# Sequence edits in a minibinder designed against pyridoxine 5'-phosphate synthase

The target was bacterial pyridoxine 5'-phosphate synthase.

Target sequence: MTQLSVNVNKIALLRNSRGRNFPDLLAFSARFLDLGAAGITLHPRPDQRHARYDDVAALQHLCAERGRELNVEGYPAADFLEVVKSARPAQCTLVPDMPGQLTSDHGWEIERHATLLRPVIGELNDLGIRVSLFVDADYPALEWAREVGAARVELYTERFAESYGGAQAEAVFDTYRQAARRAQALGLGVNAGHDLDLHNLARFLDIPGILEVSIGHALVVECLELGMDTVLGRYLEICQS

Starting binder sequence: SEIERLKKELRKVERKLRRIERKVLRAIGDDNLDDPFYAEPVLQTDLFPEKREEYERLEDEAHEIDKKILALKNQ

Co-folded model of the target and the binder:
Amino acid sequence: MTQLSVNVNKIALLRNSRGRNFPDLLAFSARFLDLGAAGITLHPRPDQRHARYDDVAALQHLCAERGRELNVEGYPAADFLEVVKSARPAQCTLVPDMPGQLTSDHGWEIERHATLLRPVIGELNDLGIRVSLFVDADYPALEWAREVGAARVELYTERFAESYGGAQAEAVFDTYRQAARRAQALGLGVNAGHDLDLHNLARFLDIPGILEVSIGHALVVECLELGMDTVLGRYLEICQS
Amino acid sequence: SEIERLKKELRKVERKLRRIERKVLRAIGDDNLDDPFYAEPVLQTDLFPEKREEYERLEDEAHEIDKKILALKNQ
Repeated sequence: MTQLSVNVNKIALLRNSRGRNFPDLLAFSARFLDLGAAGITLHPRPDQRHARYDDVAALQHLCAERGRELNVEGYPAADFLEVVKSARPAQCTLVPDMPGQLTSDHGWEIERHATLLRPVIGELNDLGIRVSLFVDADYPALEWAREVGAARVELYTERFAESYGGAQAEAVFDTYRQAARRAQALGLGVNAGHDLDLHNLARFLDIPGILEVSIGHALVVECLELGMDTVLGRYLEICQS
Repeated sequence: SEIERLKKELRKVERKLRRIERKVLRAIGDDNLDDPFYAEPVLQTDLFPEKREEYERLEDEAHEIDKKILALKNQ
């Protein structure tokens, strides 16, 4: 059984495009939880044009009231960490999103950042916050996630999604299966996210022991096409398999 | 113990890294002087080539110490 976390960043983006609380981020998040989502994911960025730092506190309150998990994602700079430490979400996913022209489409080179990550992760662990690190499926040094104190890794599933249904689909799937196996052998929990959707998720979850999937952009688009109740029901049915 | 000796060496290297980071942030006028995660993107550019070279050398040294600690923990 895999837990579904709904990433609400695109709802926050739409809200910020207008001068009023519409869509109401908290109302939509509450409805996702009431429909059976295990948690909410939010990625506040430094510019706060999408999710804002005060959204974190509000969503943590909501998740706590419902007995569900908030997952906060971001680059571990001090302003982000202050928000995370103040809200104390169930999980924090650290991403290597560097300012400037570098993208956040790659995982950590953990061993190269270990001296910086270790104290950060230690602080979060001491506050009872579960730490997950973004990694590429072919990252060769997963033992460093354990060494710096992370409890989980999140596999970056863009390649899986892009290859799905094509000539390379089985080879790419095998890369993800092996990454999950290696992480689990090290005692790491395995999450996954990015470009997972109703079409490809069942195949991805043929990998044993995936603990959580974080789904945002595709889920929001699917909800526009099919309705929230239908979409959440379908995702939960797949995650229960 | 050998692990504690290596951790002490690592802390010395870390202090040198933090000093370079602070100098870089001060030079560009950034108010976040104590946050290495703000300094590292600047150090990956060519704005401070001598500081970048020393920073990379110290990162390699820290990584080698970390590898020794990890190997001892796995015995």

All structures and effects described here were computed, and none has been confirmed by experiment.

Variant 1. E14D+Q44D came out behind the starting sequence in the prediction. Binder E14, in helix 1, had packed against target T115, whereas Q44, in helix 2, had no consistent partner. The variant could not be placed reliably on the target, so its contacts were unknown. Aspartate shortens both side chains and adds a negative charge at position 44, but the two effects could not be separated. The starting sequence remained the parent sequence.

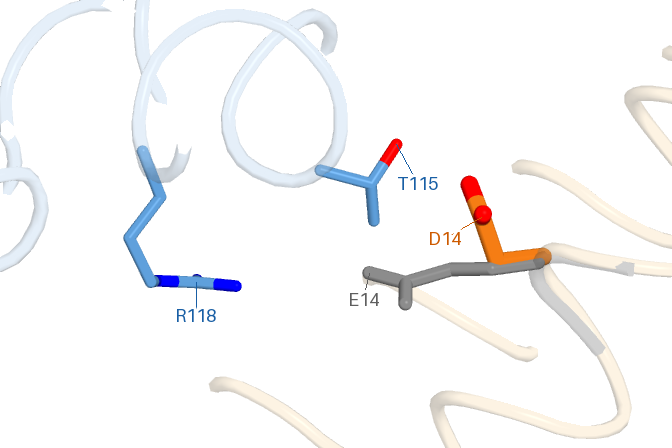
E14D overlaid on the parent's pose near target T115 and R118, with the old side chain in gray, the new one in orange and target residues in blue. Only one of the repeated predictions is pictured each time, with dashes for its possible hydrogen bonds; the text goes by what most predictions agree on, which may be fewer bonds.

Variant 2. With Q44M alone, the modelled interaction got weaker. The edit replaced a polar amide in binder helix 2 with a flexible hydrophobic side chain, and the resulting complex was too uncertain to interpret. Because Q44 had no steady contact to lose, the contacts did not explain the result. The edit was dropped.

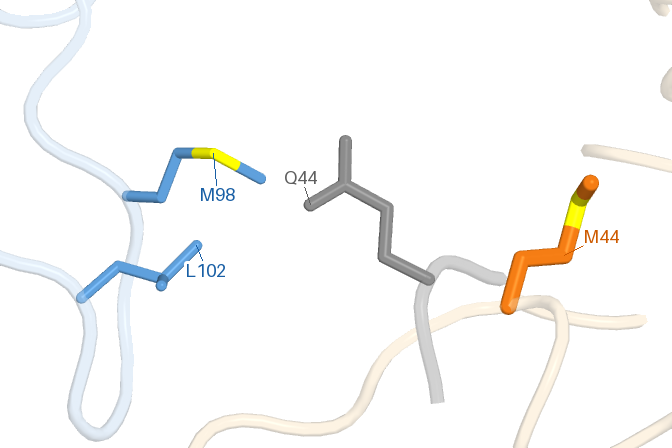
Q44M overlaid on the parent's pose, with target M98 and L102.

Variant 3. D66N fell behind the parent sequence in the prediction and was not kept. In helix 3, binder D66 had formed a salt bridge with target R118 and packed on target W144, while also lying near the like charge of target E147. Asparagine has almost the same shape but no charge. The variant had no dependable pose, although its outcome suggested that the attraction to R118 was worth more than relief from any repulsion by E147.

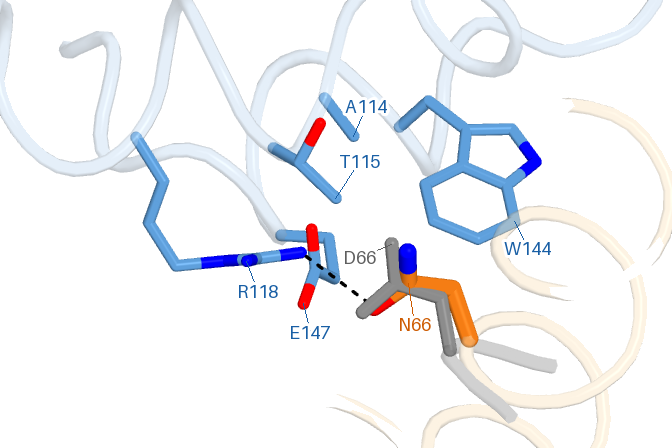
D66N with target A114, T115, R118, W144 and E147.

Variant 4. E40Y strengthened the modelled interaction. Binder E40, in helix 2, had hydrogen-bonded to target H113. The tyrosine instead packed against both H113 and target M98, and binder H63 gained a hydrogen bond to the backbone of target E111. A broad ring can cover histidine and methionine surfaces together, which probably outweighed the original polar contact. E40Y was carried forward into the parent sequence.

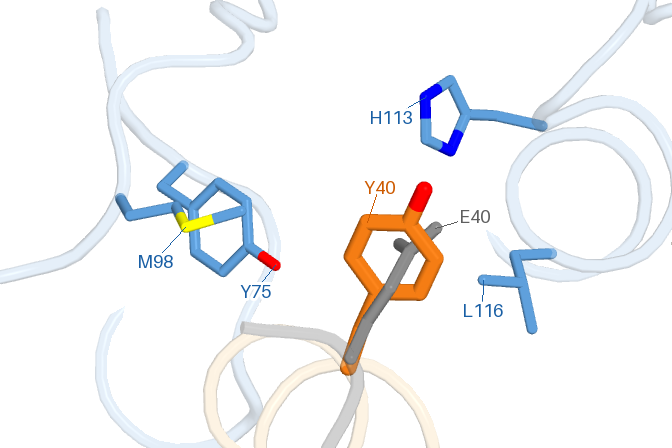
E40Y with target Y75, M98, H113 and L116.

Variant 5. L10E+H63K came out far behind in the prediction. Binder L10, in helix 1, had rested on target T115, and H63, in helix 3, had packed on target E111 and hydrogen-bonded to its backbone. No reliable pose emerged. Putting a charge in place of the leucine and exchanging the histidine ring for a flexible chain could each have disturbed packing, and neither edit was retained.

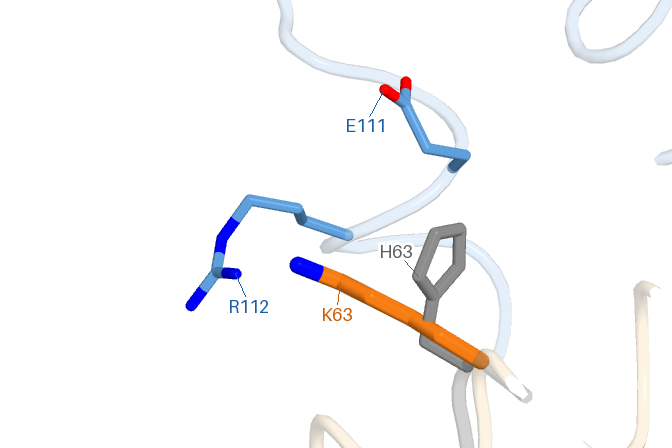
H63K overlaid on the parent's pose, with target E111 and R112.

Variant 6. The modelled interaction became much weaker with F37I+L70M, and the pair was discarded. Binder F37, in helix 2, had packed against target Y75, P76, A77 and L116, and its backbone had hydrogen-bonded to Y75. Binder L70, in helix 3, had lain against target W144 and E147. The variant's placement was uncertain. A smaller, branched isoleucine may have been unable to fill the space of the phenyl ring, though a contribution from L70M could not be excluded.

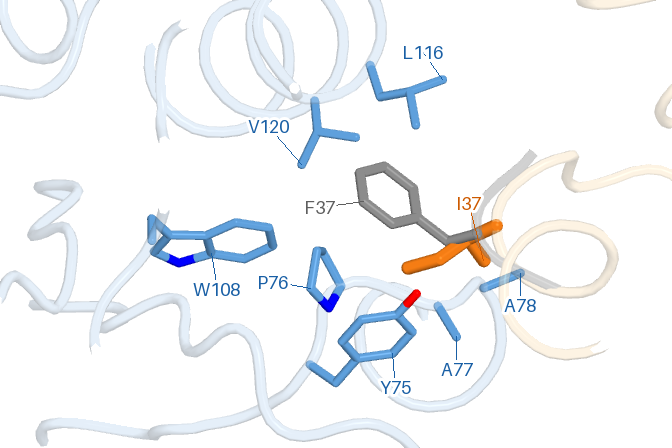
F37I overlaid on the parent's pose, with target Y75, P76, A77, A78, W108, L116 and V120.

Variant 7. H63F+L70K left the design far behind the parent sequence in the prediction. Both edits lay in binder helix 3, and the model found no convincing arrangement for the complex. Phenylalanine cannot make the side-chain hydrogen bonds available to H63 beside target E111, and lysine put a charge where L70 had packed on target W144. Lysine might in principle have paired with target E147, but no net benefit appeared. Either edit could have been responsible, and both were dropped.

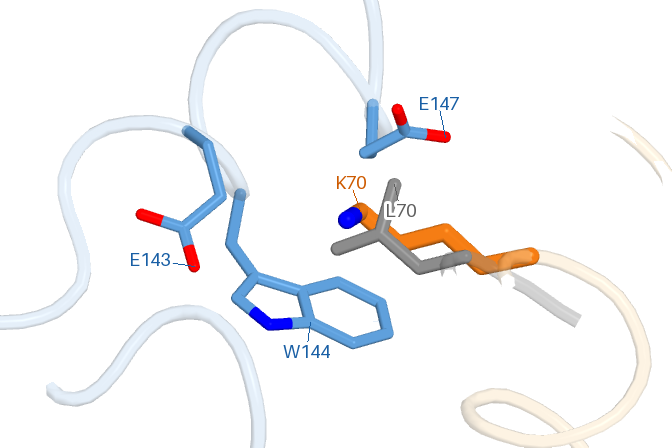
L70K with target E143, W144 and E147.

Variant 8. E21Q+K67Q greatly weakened the modelled interaction and gave no trustworthy pose. Binder E21, in helix 1, had no regular contact with the target, and K67, in helix 3, only grazed target W144. Such sparse contacts did not account for so large a change. The parent sequence was unchanged.

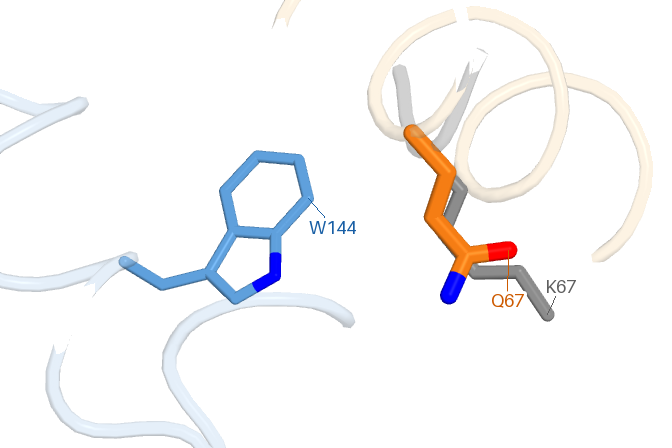
K67Q with target W144.

Variant 9. L70W came out behind in the prediction. The leucine in binder helix 3 had packed on both target W144 and E147, but the tryptophan kept only E147. Binder H63 and K67 packed on W144 instead. The bulky indole apparently did not fit the spot that leucine had occupied, and the new contacts from its neighbours did not compensate. The edit was not adopted.

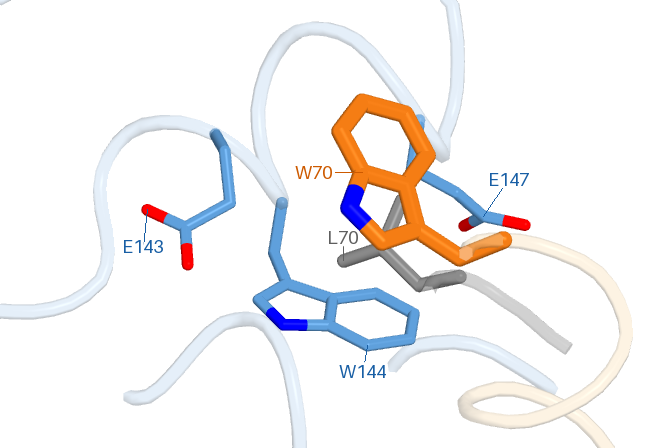
L70W with target E143, W144 and E147.

Variant 10. For F37V+Y40Q, the modelled interaction was far weaker. The edits removed two aromatic rings from binder helix 2: F37, which had packed on target Y75, P76, A77 and L116, and Y40, which had covered target M98 and H113. The variant could not be positioned with confidence and was set aside. As in variant 6, a large loss accompanied a smaller residue at position 37, consistent with a need for the ring, although neither variant isolated that edit.

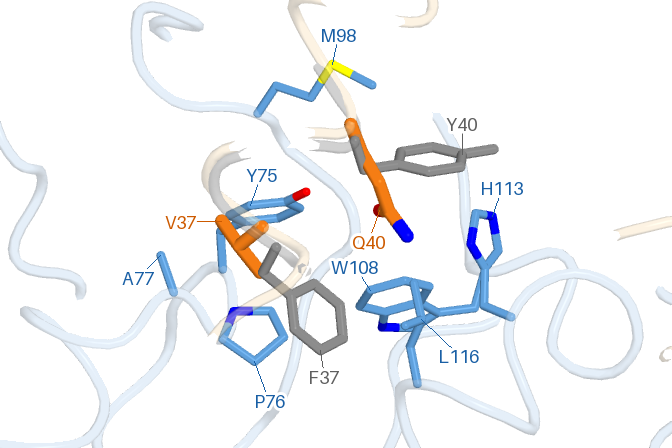
F37V+Y40Q overlaid on the parent's pose, with target Y75, P76, A77, M98, W108, H113 and L116.

Variant 11. P41A came out far ahead in the prediction. The alanine packed on target M98 just as the proline had, and the differences appeared around it. Binder F37 reached target W108, and Q44 began to pack on M98. Meanwhile, binder P36 lost its packing on target L116, and F37 and Y38 lost theirs on target A77. Proline lacks the amide hydrogen needed for helical hydrogen bonding, so alanine may have let helix 2 settle into a better fit. P41A joined E40Y in the parent sequence.

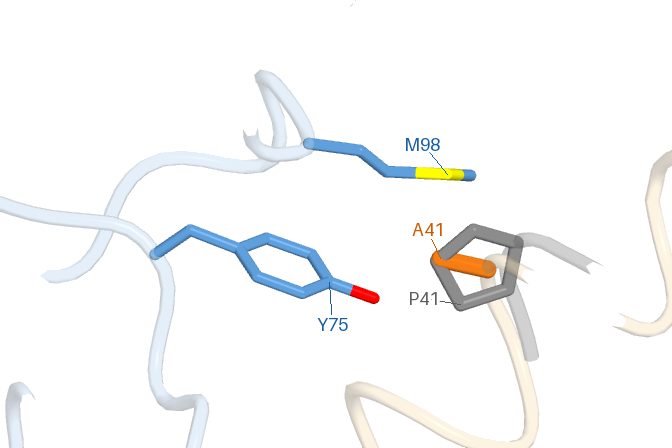
P41A with target Y75 and M98.

Variant 12. E14H made the modelled interaction weaker. In binder helix 1, the glutamate had packed on target T115, which the histidine only brushed. Together with the aspartate in variant 1, this suggested that the longer, more flexible glutamate reached T115 more readily. E14 was retained.

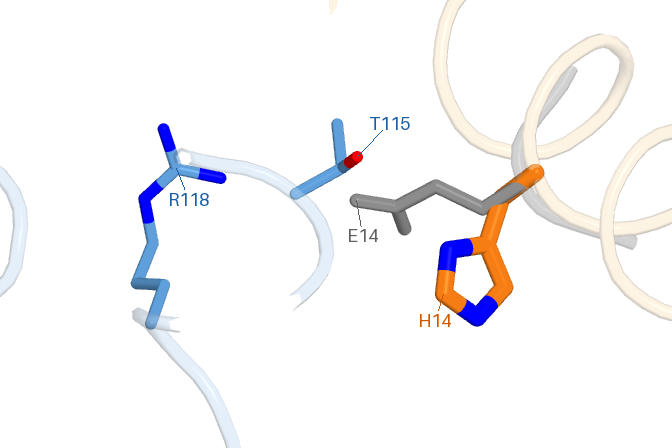
E14H with target T115 and R118.

Variant 13. H63Y+L70F moved ahead of the parent sequence in the prediction. In binder helix 3, Y63 kept the packing of H63 on target E111 and extended it to R112. F70 kept the contacts of L70 with target W144 and E147 and added E143. Flat rings can lie against a tryptophan or along the aliphatic stems of charged residues, and phenylalanine, unlike the tryptophan in variant 9, widened the contact without giving up W144. The gain could not be assigned to either edit, and both were carried forward.

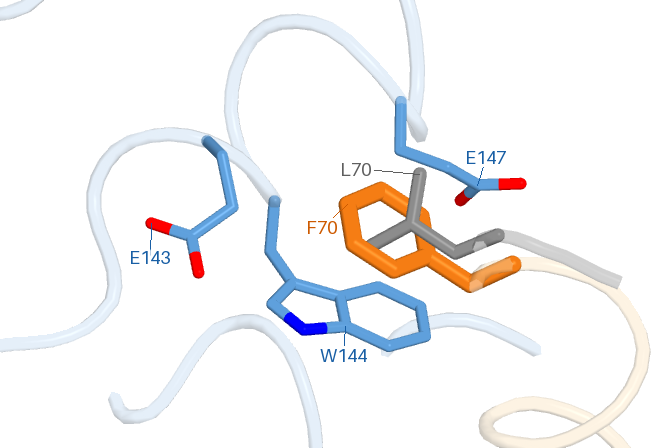
L70F with target E143, W144 and E147.

Variant 14. The modelled interaction got stronger with Y38G+E59D. By this stage binder Y38, in helix 2, only skimmed target Y75, A77 and P99, and the glycine remained in marginal contact with the first two. In helix 3, D59 was as loosely associated with target R112 as E59 had been. Elsewhere, binder D35 gained packing on target A77, and binder L10 and D66 packed on target T115 while E14 ceased to. The edited residues' own contacts did not explain the gain, which may have come from a small repositioning of the binder. Both edits entered the parent sequence.

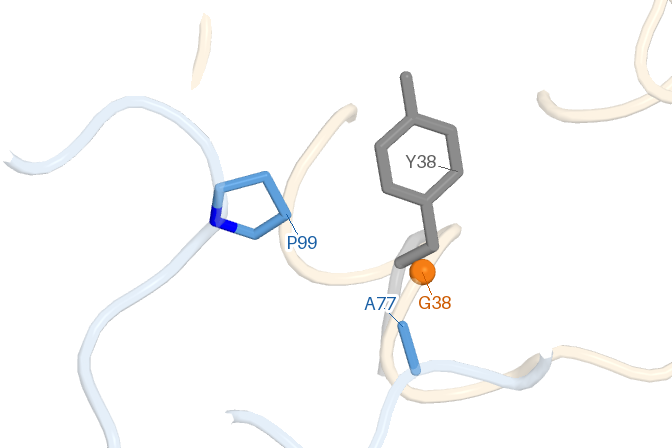
Y38G with target A77 and P99.

Variant 15. N32Y+D66N came out behind in the prediction. In a binder loop, N32 had scarcely reached target A78, whereas the tyrosine packed on target A78, D79 and E82 and hydrogen-bonded to E82. N66 stayed on target W144, but had only a hydrogen bond to target R118 in place of the salt bridge. Both position 66 and binder L10 lost their packing on target T115. In light of variant 3, the missing charge probably cost more than the loop contacts supplied. Neither edit was kept.

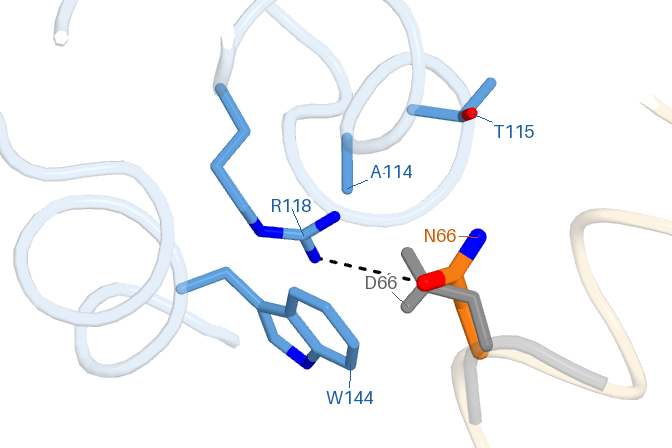
D66N with target A114, T115, R118 and W144.

Variant 16. P36A+D66N weakened the modelled interaction. Binder P36, in helix 2, had packed on target L116, which the alanine hardly reached. N66 still packed on target W144 and hydrogen-bonded to target T115 and R118, but could form no salt bridge. Binder E14 replaced L10 against T115, adding a hydrogen bond, and binder Y40 gained packing on L116. These contacts evidently did not offset the losses, whose division between the edits was unresolved. The parent sequence stayed as it was.

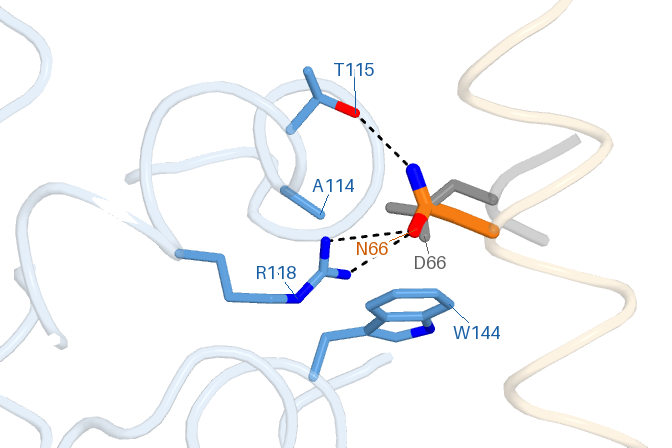
D66N with target A114, T115, R118 and W144.

Variant 17. L17M left the prediction essentially level with the parent sequence. Binder L17, in helix 1, had no persistent target contact, and the methionine came only lightly against target T115. Binder E14 gained a hydrogen bond to T115 and A62 packed on it, while L10 and D66 lost their packing there. Binder Y40 took over from P36 on target L116. The exchanges appeared to cancel, and the edit was not carried forward.

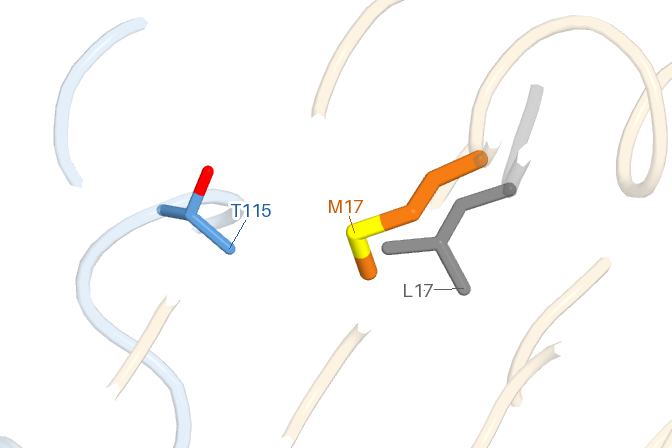
L17M with target T115.

The best design overall was variant 14, which carried Y38G+E40Y+P41A+E59D+H63Y+L70F. It came out far ahead of the starting sequence in the prediction, and its interface was modelled with confidence.

Final binder sequence: SEIERLKKELRKVERKLRRIERKVLRAIGDDNLDDPFGAYAVLQTDLFPEKREEYERLDDEAYEIDKKIFALKNQ

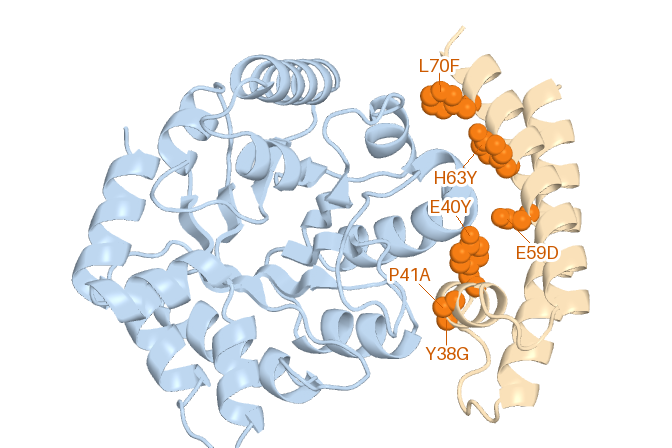
The final complex, with the target in pale blue, the binder in pale orange and the side chains that differ from the starting sequence as orange spheres.

On binder helix 2, the predictions favored aromatic packing. F37 lay against target Y75, P76, W108, L116, L117 and V120, with a backbone hydrogen bond to Y75, and Y40 covered target M98 and H113. Alanine was strongly preferred to proline at position 41, beside target Y75 and M98. Binder D35 on target A77 and A78, P36 on L116 and Q44 on M98 completed this patch, while position 38 needed no large side chain.

On helix 3, the predictions favored a negative charge at position 66, opposite target R118, and the salt bridge from binder D60 to target R112 was also preserved. Tyrosine at 63, against target E111 and R112, and phenylalanine at 70, against target E143, W144 and E147, were favored as a pair. Helix 1 contributed mainly through L10 on target T115.

The predictions argued against neutralizing D66, enlarging position 70 to tryptophan, and introducing histidine at 14 or methionine at 44. On the less direct evidence of paired edits, they also disfavored smaller residues at 36, 37 or 40, glutamate at 10, and lysine at 63 or 70.